# Nanobody mutations against a HesB/YadR/YfhF family protein

A phenylalanine on a β-strand near the C-terminus is the landmark of this site, with several residues of the starting nanobody (VHH) gathered around it. The target is a HesB/YadR/YfhF family protein from Bacillaceae. Nothing here has been measured: all structures and outcomes are computed predictions.

Target sequence: MMFSITSPVVKLYKDELGLKQGDGLQLFCRYAGSESGLCIGVEKGKPTEEDYVQEIDGIHFYVKPHEVWFVEKMSMDYDDIDEQFTINLPSIA

Starting nanobody: EVQLVESGGGTVQPGGSLRLSCEVSGTSFEIKIMGWDRQAPGKQRELVATITSDGKINYADSVKGRFAISRDKDKNTVYLEMNNLKPEDTAVYYCDVFIELYGNGLFIRSWGQGTQVTVSS

Folding the sequences together gives this model.
Amino acid sequence: MMFSITSPVVKLYKDELGLKQGDGLQLFCRYAGSESGLCIGVEKGKPTEEDYVQEIDGIHFYVKPHEVWFVEKMSMDYDDIDEQFTINLPSIA
Amino acid sequence: EVQLVESGGGTVQPGGSLRLSCEVSGTSFEIKIMGWDRQAPGKQRELVATITSDGKINYADSVKGRFAISRDKDKNTVYLEMNNLKPEDTAVYYCDVFIELYGNGLFIRSWGQGTQVTVSS
């Protein structure tokens, strides 16, 4: 497993993006300004054979080969009670 | 649901100018990055220009000095003023935005439908 995404996070993506079983979601890194720094973004799409793919709760999360190092050991969690996202990016930290 | 409405494309002669607009609606979340990509036939999509919500601007080397990006945060609208257009600028231009969900560093990317820019004699 290259990265982990908890079921509450996947549910938020499904709700916000209207995802269905089998849909693909690309992960990528983008600079979001001086306060936020480097962030992980997502986009609906379809993986190709070269992409690294992890299926989580029926969604195909994928990363382009040259970006795999960004998400190595990444974790995402959402605490519904505190309404807090936690994103760990150990390879960038 | 997020909607992007692009306008301003068309056909111009070399040396001409165009102004692209993209209005984003359907979200109350902050749009942290707005920008323009382009794709010419048979080529990969390339980044043209971006502007962050705190005003940082980046341009591709091929358009620097000729194109100017700006945004109107009150209207969630991004503009691209394109001057001194060249045949190699011919492409479909896409509005591209990054929206931060819940203010927590989680982003979604959304694209416009594209608008054609053609530079020909």

Numbering is sequential along each chain, with no antibody scheme. The landmark, target F85, belongs to a nonpolar patch with Y13, M76 and I87. The binder's CDR3 lies over this patch and pairs its backbone with target V42. Each trial mutates the current lead, at first the starting nanobody, and is compared with it.

## Trial 1: G105F and F107W

Both mutations enlarge CDR3 residues. Binder G105 only grazes target C39, I40 and I87, while F107 rests on C39 and makes a backbone hydrogen bond to V42.

The modelled interaction is about as strong as before, and the lead is unchanged. F105 finds no lasting partner, while W107 reaches target R30 and A32 and adds a backbone bond to I40. The binder shifts, gaining contacts at its N-terminus and losing some in CDR1, so gains and losses may cancel.

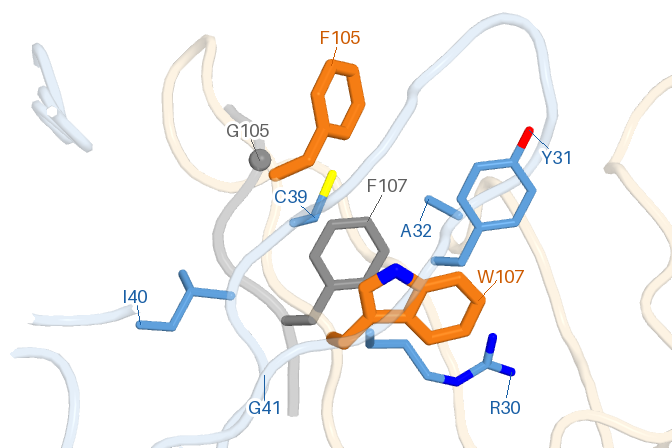
G105F and F107W beside target R30, A32, C39 and I40, with old side chains gray, new ones orange and target residues blue. Only one of the repeated predictions is pictured each time, with dashes for its possible hydrogen bonds; the discussion ignores those that don't recur across predictions.

## Trial 2: L106W and R109Y

In CDR3, L106 sits against target Y13, M76, F85 and I87. Binder R109 lies on target F28 near the like-charged R30, forms a salt bridge with E43 and bonds to the V42 backbone.

The calculation disfavors the pair, which is dropped. No reliable binding arrangement emerges. Tryptophan may crowd the patch and tyrosine cannot form the salt bridge, but their effects cannot be separated.

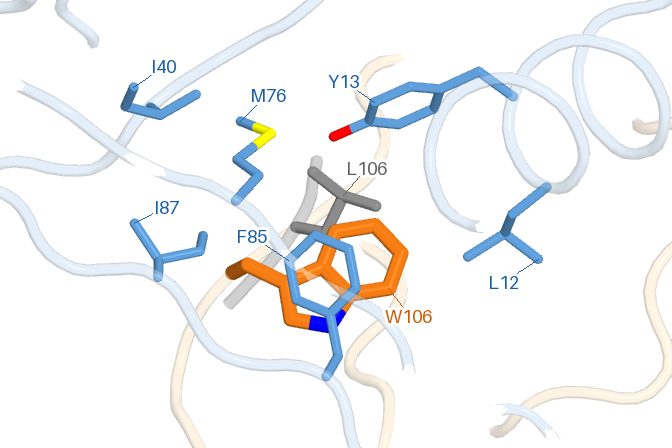
L106W with target Y13, M76, F85 and I87.

## Trial 3: R109P

Proline alone replaces binder R109, the partner of target F28, V42 and E43.

The modelled interaction gets much weaker, so arginine stays. Again the binder cannot be placed with confidence. Proline lacks both a positive charge and a backbone NH, so it probably undermines the salt bridge and the strand pairing together.

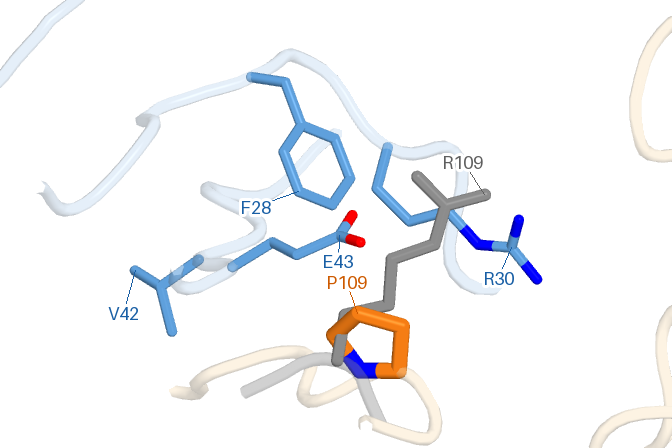
R109P with target F28, R30, V42 and E43.

## Trial 4: F107Y

A hydroxyl is added to binder F107, which touches target C39 and pairs with the V42 backbone.

This mutation is favored by the calculation and enters the current lead. Y107 keeps both contacts and also reaches target A32. The extra reach may help in this pose, although no hydrogen bond from the hydroxyl appears.

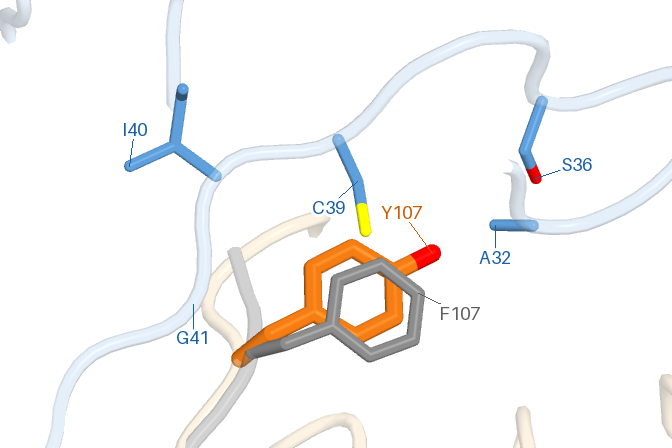
F107Y with target A32, S36 and C39.

## Trial 5: N104S and L106V

Two CDR3 side chains shrink. In the current lead, N104 touches target Q84 and F85 and bonds to the F85 backbone, while L106 contacts Y13 and F85.

The modelled interaction gets stronger, and both mutations are carried forward. S104 retains only side-on contact with target F85, while V106 nestles among I40, M76, F85 and I87. The binder moves: its N-terminus meets target E16, L17 and G18, while CDR1 and CDR2 lose contacts with A32 and S36. Compact valine may let the loop seat better, though neither mutation is tested alone.

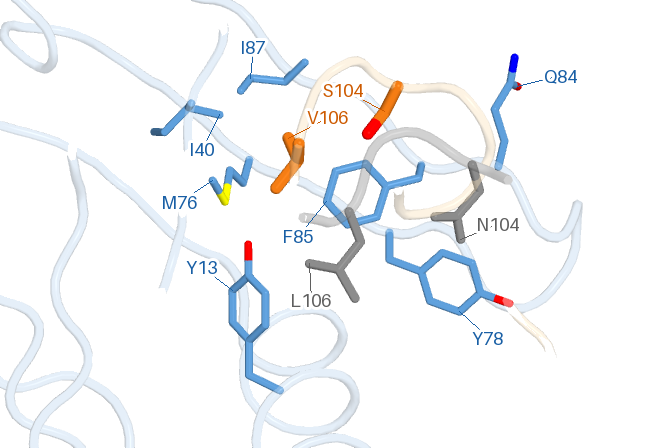
N104S and L106V with target I40, M76, Q84, F85 and I87.

## Trial 6: K32D and Y102N

Binder K32, in CDR1, now has no consistent partner. Y102, in CDR3, lies against target Y78 and F85 and hydrogen-bonds to Y78.

The calculation shows no clear preference, so neither mutation is kept. D32 just brushes target R30, and N102 holds on to F85 but loses Y78. The Y78 contact may be dispensable, unless the aspartate offsets its loss.

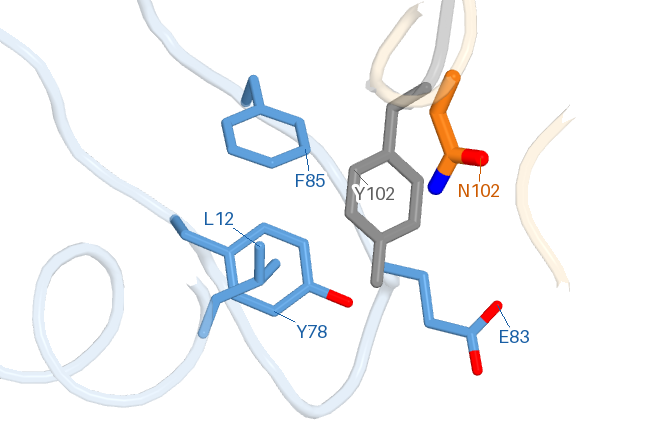
Y102N with target Y78 and F85.

## Trial 7: I99L

Leucine replaces its isomer at CDR3 position 99, where isoleucine makes no regular contact with the target.

Predicted strength is essentially unchanged, and I99 stays. L99 touches target E16, as does binder V2. Nonpolar contact with a charged helix residue seems to add little here.

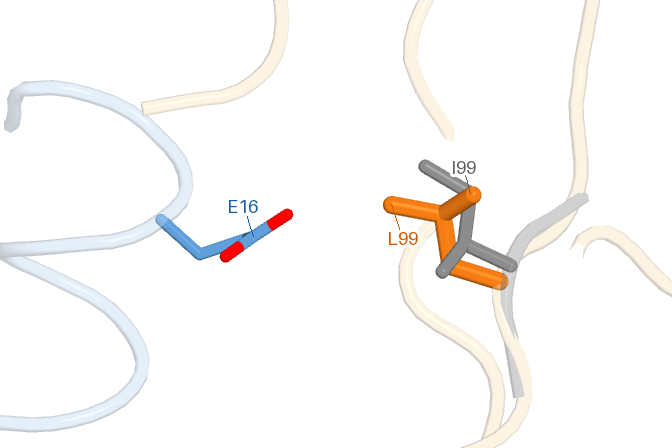
I99L with target E16.

## Trial 8: F98I

Binder F98, early in CDR3, lays its ring against target F28 and R30. Here it becomes isoleucine.

The calculation strongly disfavors this mutation, and it is discarded. I98 loses both partners, and a new contact between binder Y102 and target E83 does not compensate. A flat ring suits aromatic and arginine neighbors, which the shorter, branched side chain probably cannot reach.

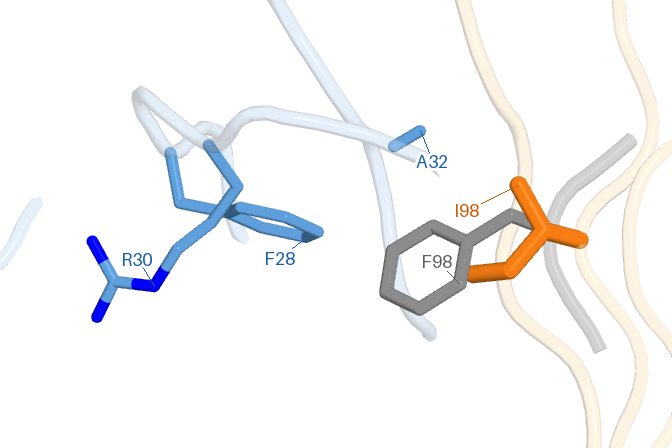
F98I with target F28, R30 and A32.

## Trial 9: F29R and V106M

Binder F29, in CDR1, rests on target E16, and V106 occupies the patch of I40, M76, F85 and I87.

Together the mutations make the modelled interaction far weaker, and the lead stands. The prediction settles on no dependable complex. Either the lost ring or the longer side chain in the patch could be responsible.

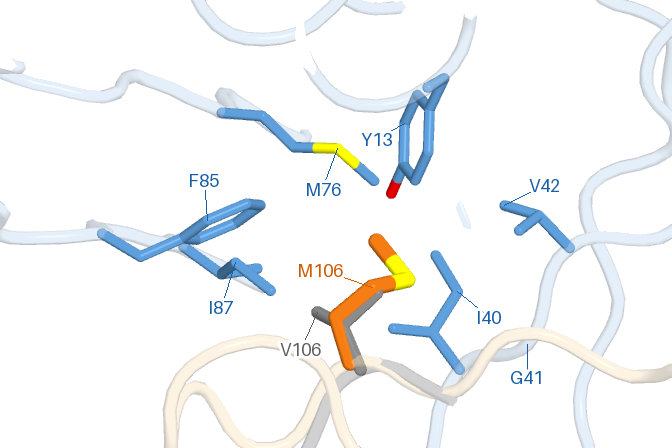
V106M with target I40, M76, F85 and I87.

## Trial 10: Y107F

This reverses the mutation of trial 4. In the current lead, Y107 contacts target R30 and C39, with backbone bonds to I40 and V42.

The modelled interaction hardly changes, and tyrosine is retained. F107 loses target R30 but keeps the rest. The earlier advantage of tyrosine therefore seems to depend on the pose before trial 5.

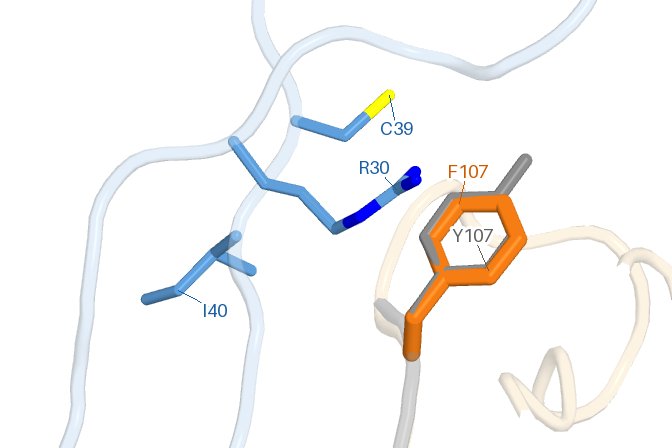
Y107F with target R30, C39 and I40.

## Trial 11: K32D

The CDR1 charge reversal returns on its own, at a lysine with no stable target contact.

It is neither favored nor disfavored, and K32 remains. D32 only skims target G33 and S34, probably too loosely for charge to matter. This also suggests that Y102N costs little in trial 6.

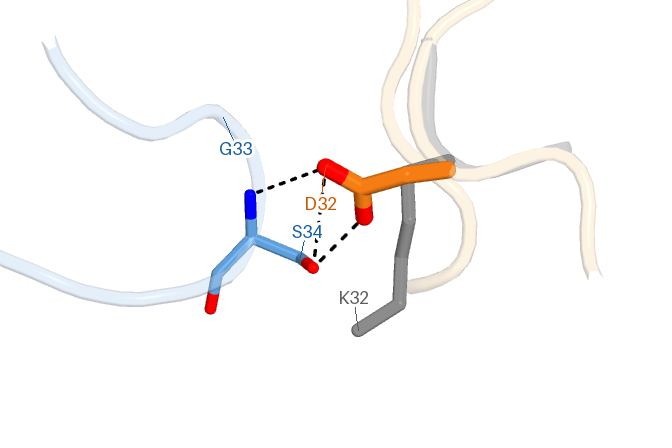
K32D with target G33 and S34.

## Trial 12: K56R and Y107A

Binder K56, in CDR2, hydrogen-bonds to target S34 and forms a salt bridge with E35. Y107 lies on target R30 and C39 and pairs with the I40 and V42 backbone.

The calculation favors this pair, which becomes part of the current lead. R56 is left with only marginal contact to target E35, while A107 keeps its backbone bonds and touches L38. Binder K32 and F98 also meet L38, and I33 meets S36. Removing the ring plausibly lets this target loop settle against the binder, though a contribution from R56 cannot be excluded.

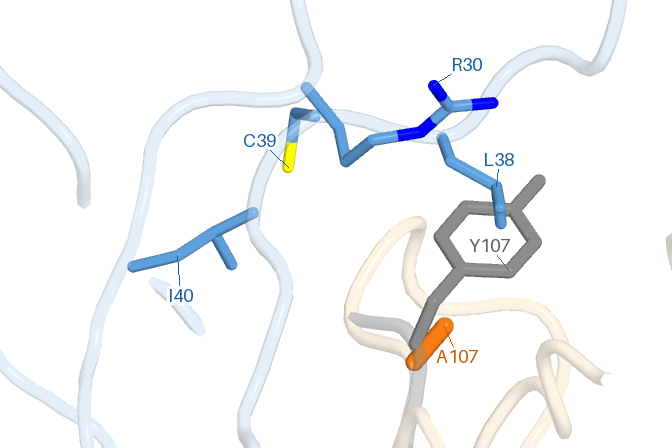
Y107A with target R30, L38, C39 and I40.

## Trial 13: I33T and L101Y

Binder I33, in CDR1, contacts target S36 and L38. L101, in CDR3, fits between target F85 and the helix residues L12 and Y13.

The result is a much weaker modelled interaction, and both are dropped. T33 loses its partners. Y101 leaves the helix for target Y78, E83 and F85, hydrogen-bonding to the E83 backbone. Binder K32, F98 and E100 all let go of L38. Lost nonpolar packing probably outweighs the new bond, but either mutation could be the main cause.

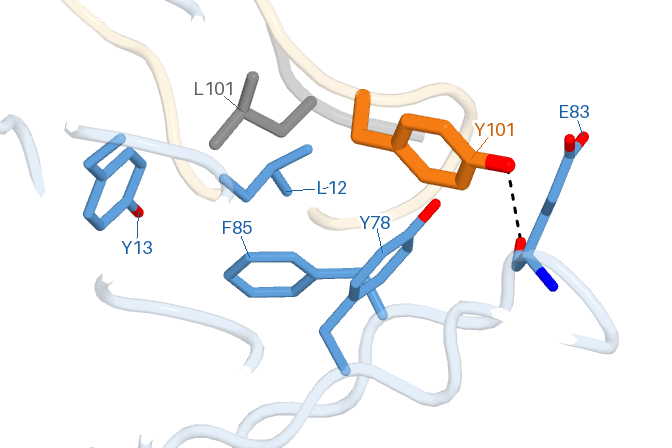
L101Y with target L12, Y13, Y78, E83 and F85.

## Trial 14: V106L and A107F

Both positions return to their starting residues. Binder V106 contacts target I40, M76, F85 and I87, and A107 touches L38 while pairing with I40 and V42.

The reversal is heavily disfavored by the calculation and is not kept. L106 has the same partners as valine, but F107 trades target L38 for A32 and C39. Binder K32 and F98 lose L38, and I33 loses S36. This fits the idea that a ring at 107 displaces the target loop, although leucine may share the cost.

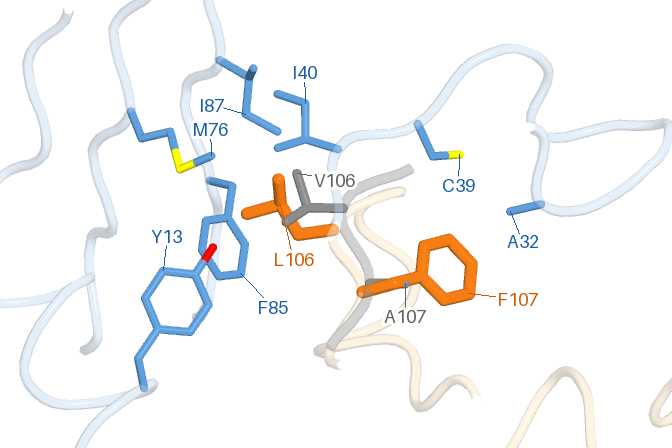
V106L and A107F with target A32, C39, I40, M76 and F85.

## Trial 15: E100D

Binder E100, in CDR3, lies against target L38. Aspartate keeps the charge and is one methylene shorter.

The modelled interaction weakens sharply, so glutamate stays. D100 still touches target L38, and binder I108 gains V42. The contacts do not explain the loss.

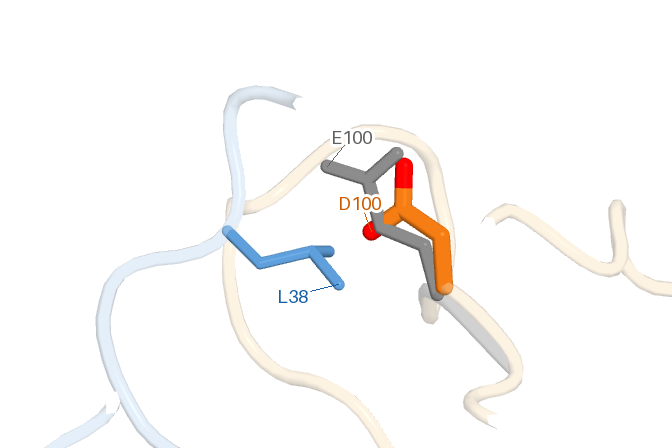
E100D with target L38.

## Trial 16: F29Y

Binder F29 now rests on target L12 and E16, and the mutation gives its ring a hydroxyl.

Tyrosine is strongly disfavored by the calculation and is rejected. Y29 keeps target E16 but loses L12. A polar tip may sit poorly beside that leucine, which would also fit the result with arginine in trial 9.

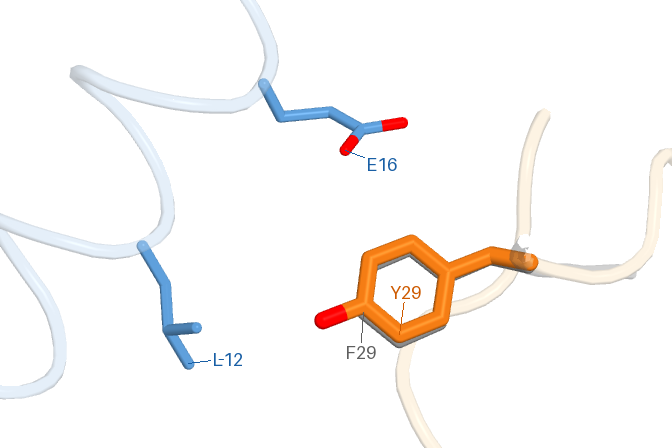
F29Y with target L12 and E16.

## Trial 17: L101Q

Glutamine replaces binder L101, which contacts target L12, Y13 and F85.

The modelled interaction gets weaker, and leucine is retained. Q101 makes only glancing contact with target L12, Y13 and E16. Binder K32, I33 and F98 also lose their respective contacts with L38, S36 and F28. As with tyrosine, a polar group seems ill suited to this nonpolar niche.

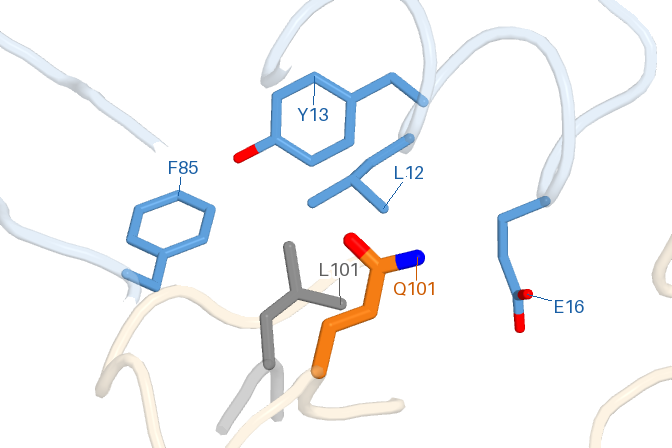
L101Q with target L12, Y13, E16 and F85.

## The resulting design

The best design overall comes from trial 12 and differs from the start by K56R, N104S, L106V and F107A. Its modelled interaction is far stronger than that of the starting nanobody, and its interface is predicted with confidence.

Final nanobody: EVQLVESGGGTVQPGGSLRLSCEVSGTSFEIKIMGWDRQAPGKQRELVATITSDGRINYADSVKGRFAISRDKDKNTVYLEMNNLKPEDTAVYYCDVFIELYGSGVAIRSWGQGTQVTVSS

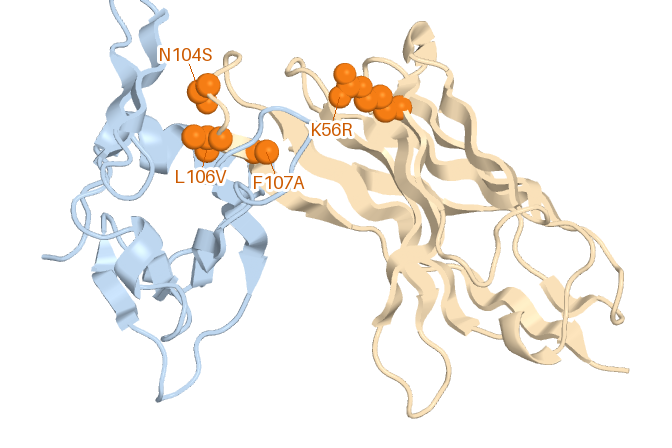
The whole final complex, with the target pale blue, the binder pale orange and side chains that differ from the start as orange spheres.

## What this target wants

The predictions favor a CDR3 that pairs its backbone with target C39, I40 and V42 through binder positions 105, 107 and 109. Along that stretch, they favor compact valine at 106 for the I40, M76, F85 and I87 patch, and arginine at 109 for E43. Alanine at 107 appears to leave room for target L38, which binder I33 also contacts. The support for valine and alanine comes from paired mutations.

Around this core, the calculation prefers an aromatic ring at binder 98 for target F28 and R30, leucine at 101 for L12, Y13 and F85, phenylalanine at 29 for L12 and E16, and glutamate over aspartate at 100. Binder positions 32, 99 and 102 tolerate the mutations tried, though only in an earlier lead.

The changes predicted to be worth avoiding are proline at 109, loss of the ring at 98, polar groups at 29 or 101, a shorter acid at 100, and renewed bulk at 106 and 107 together.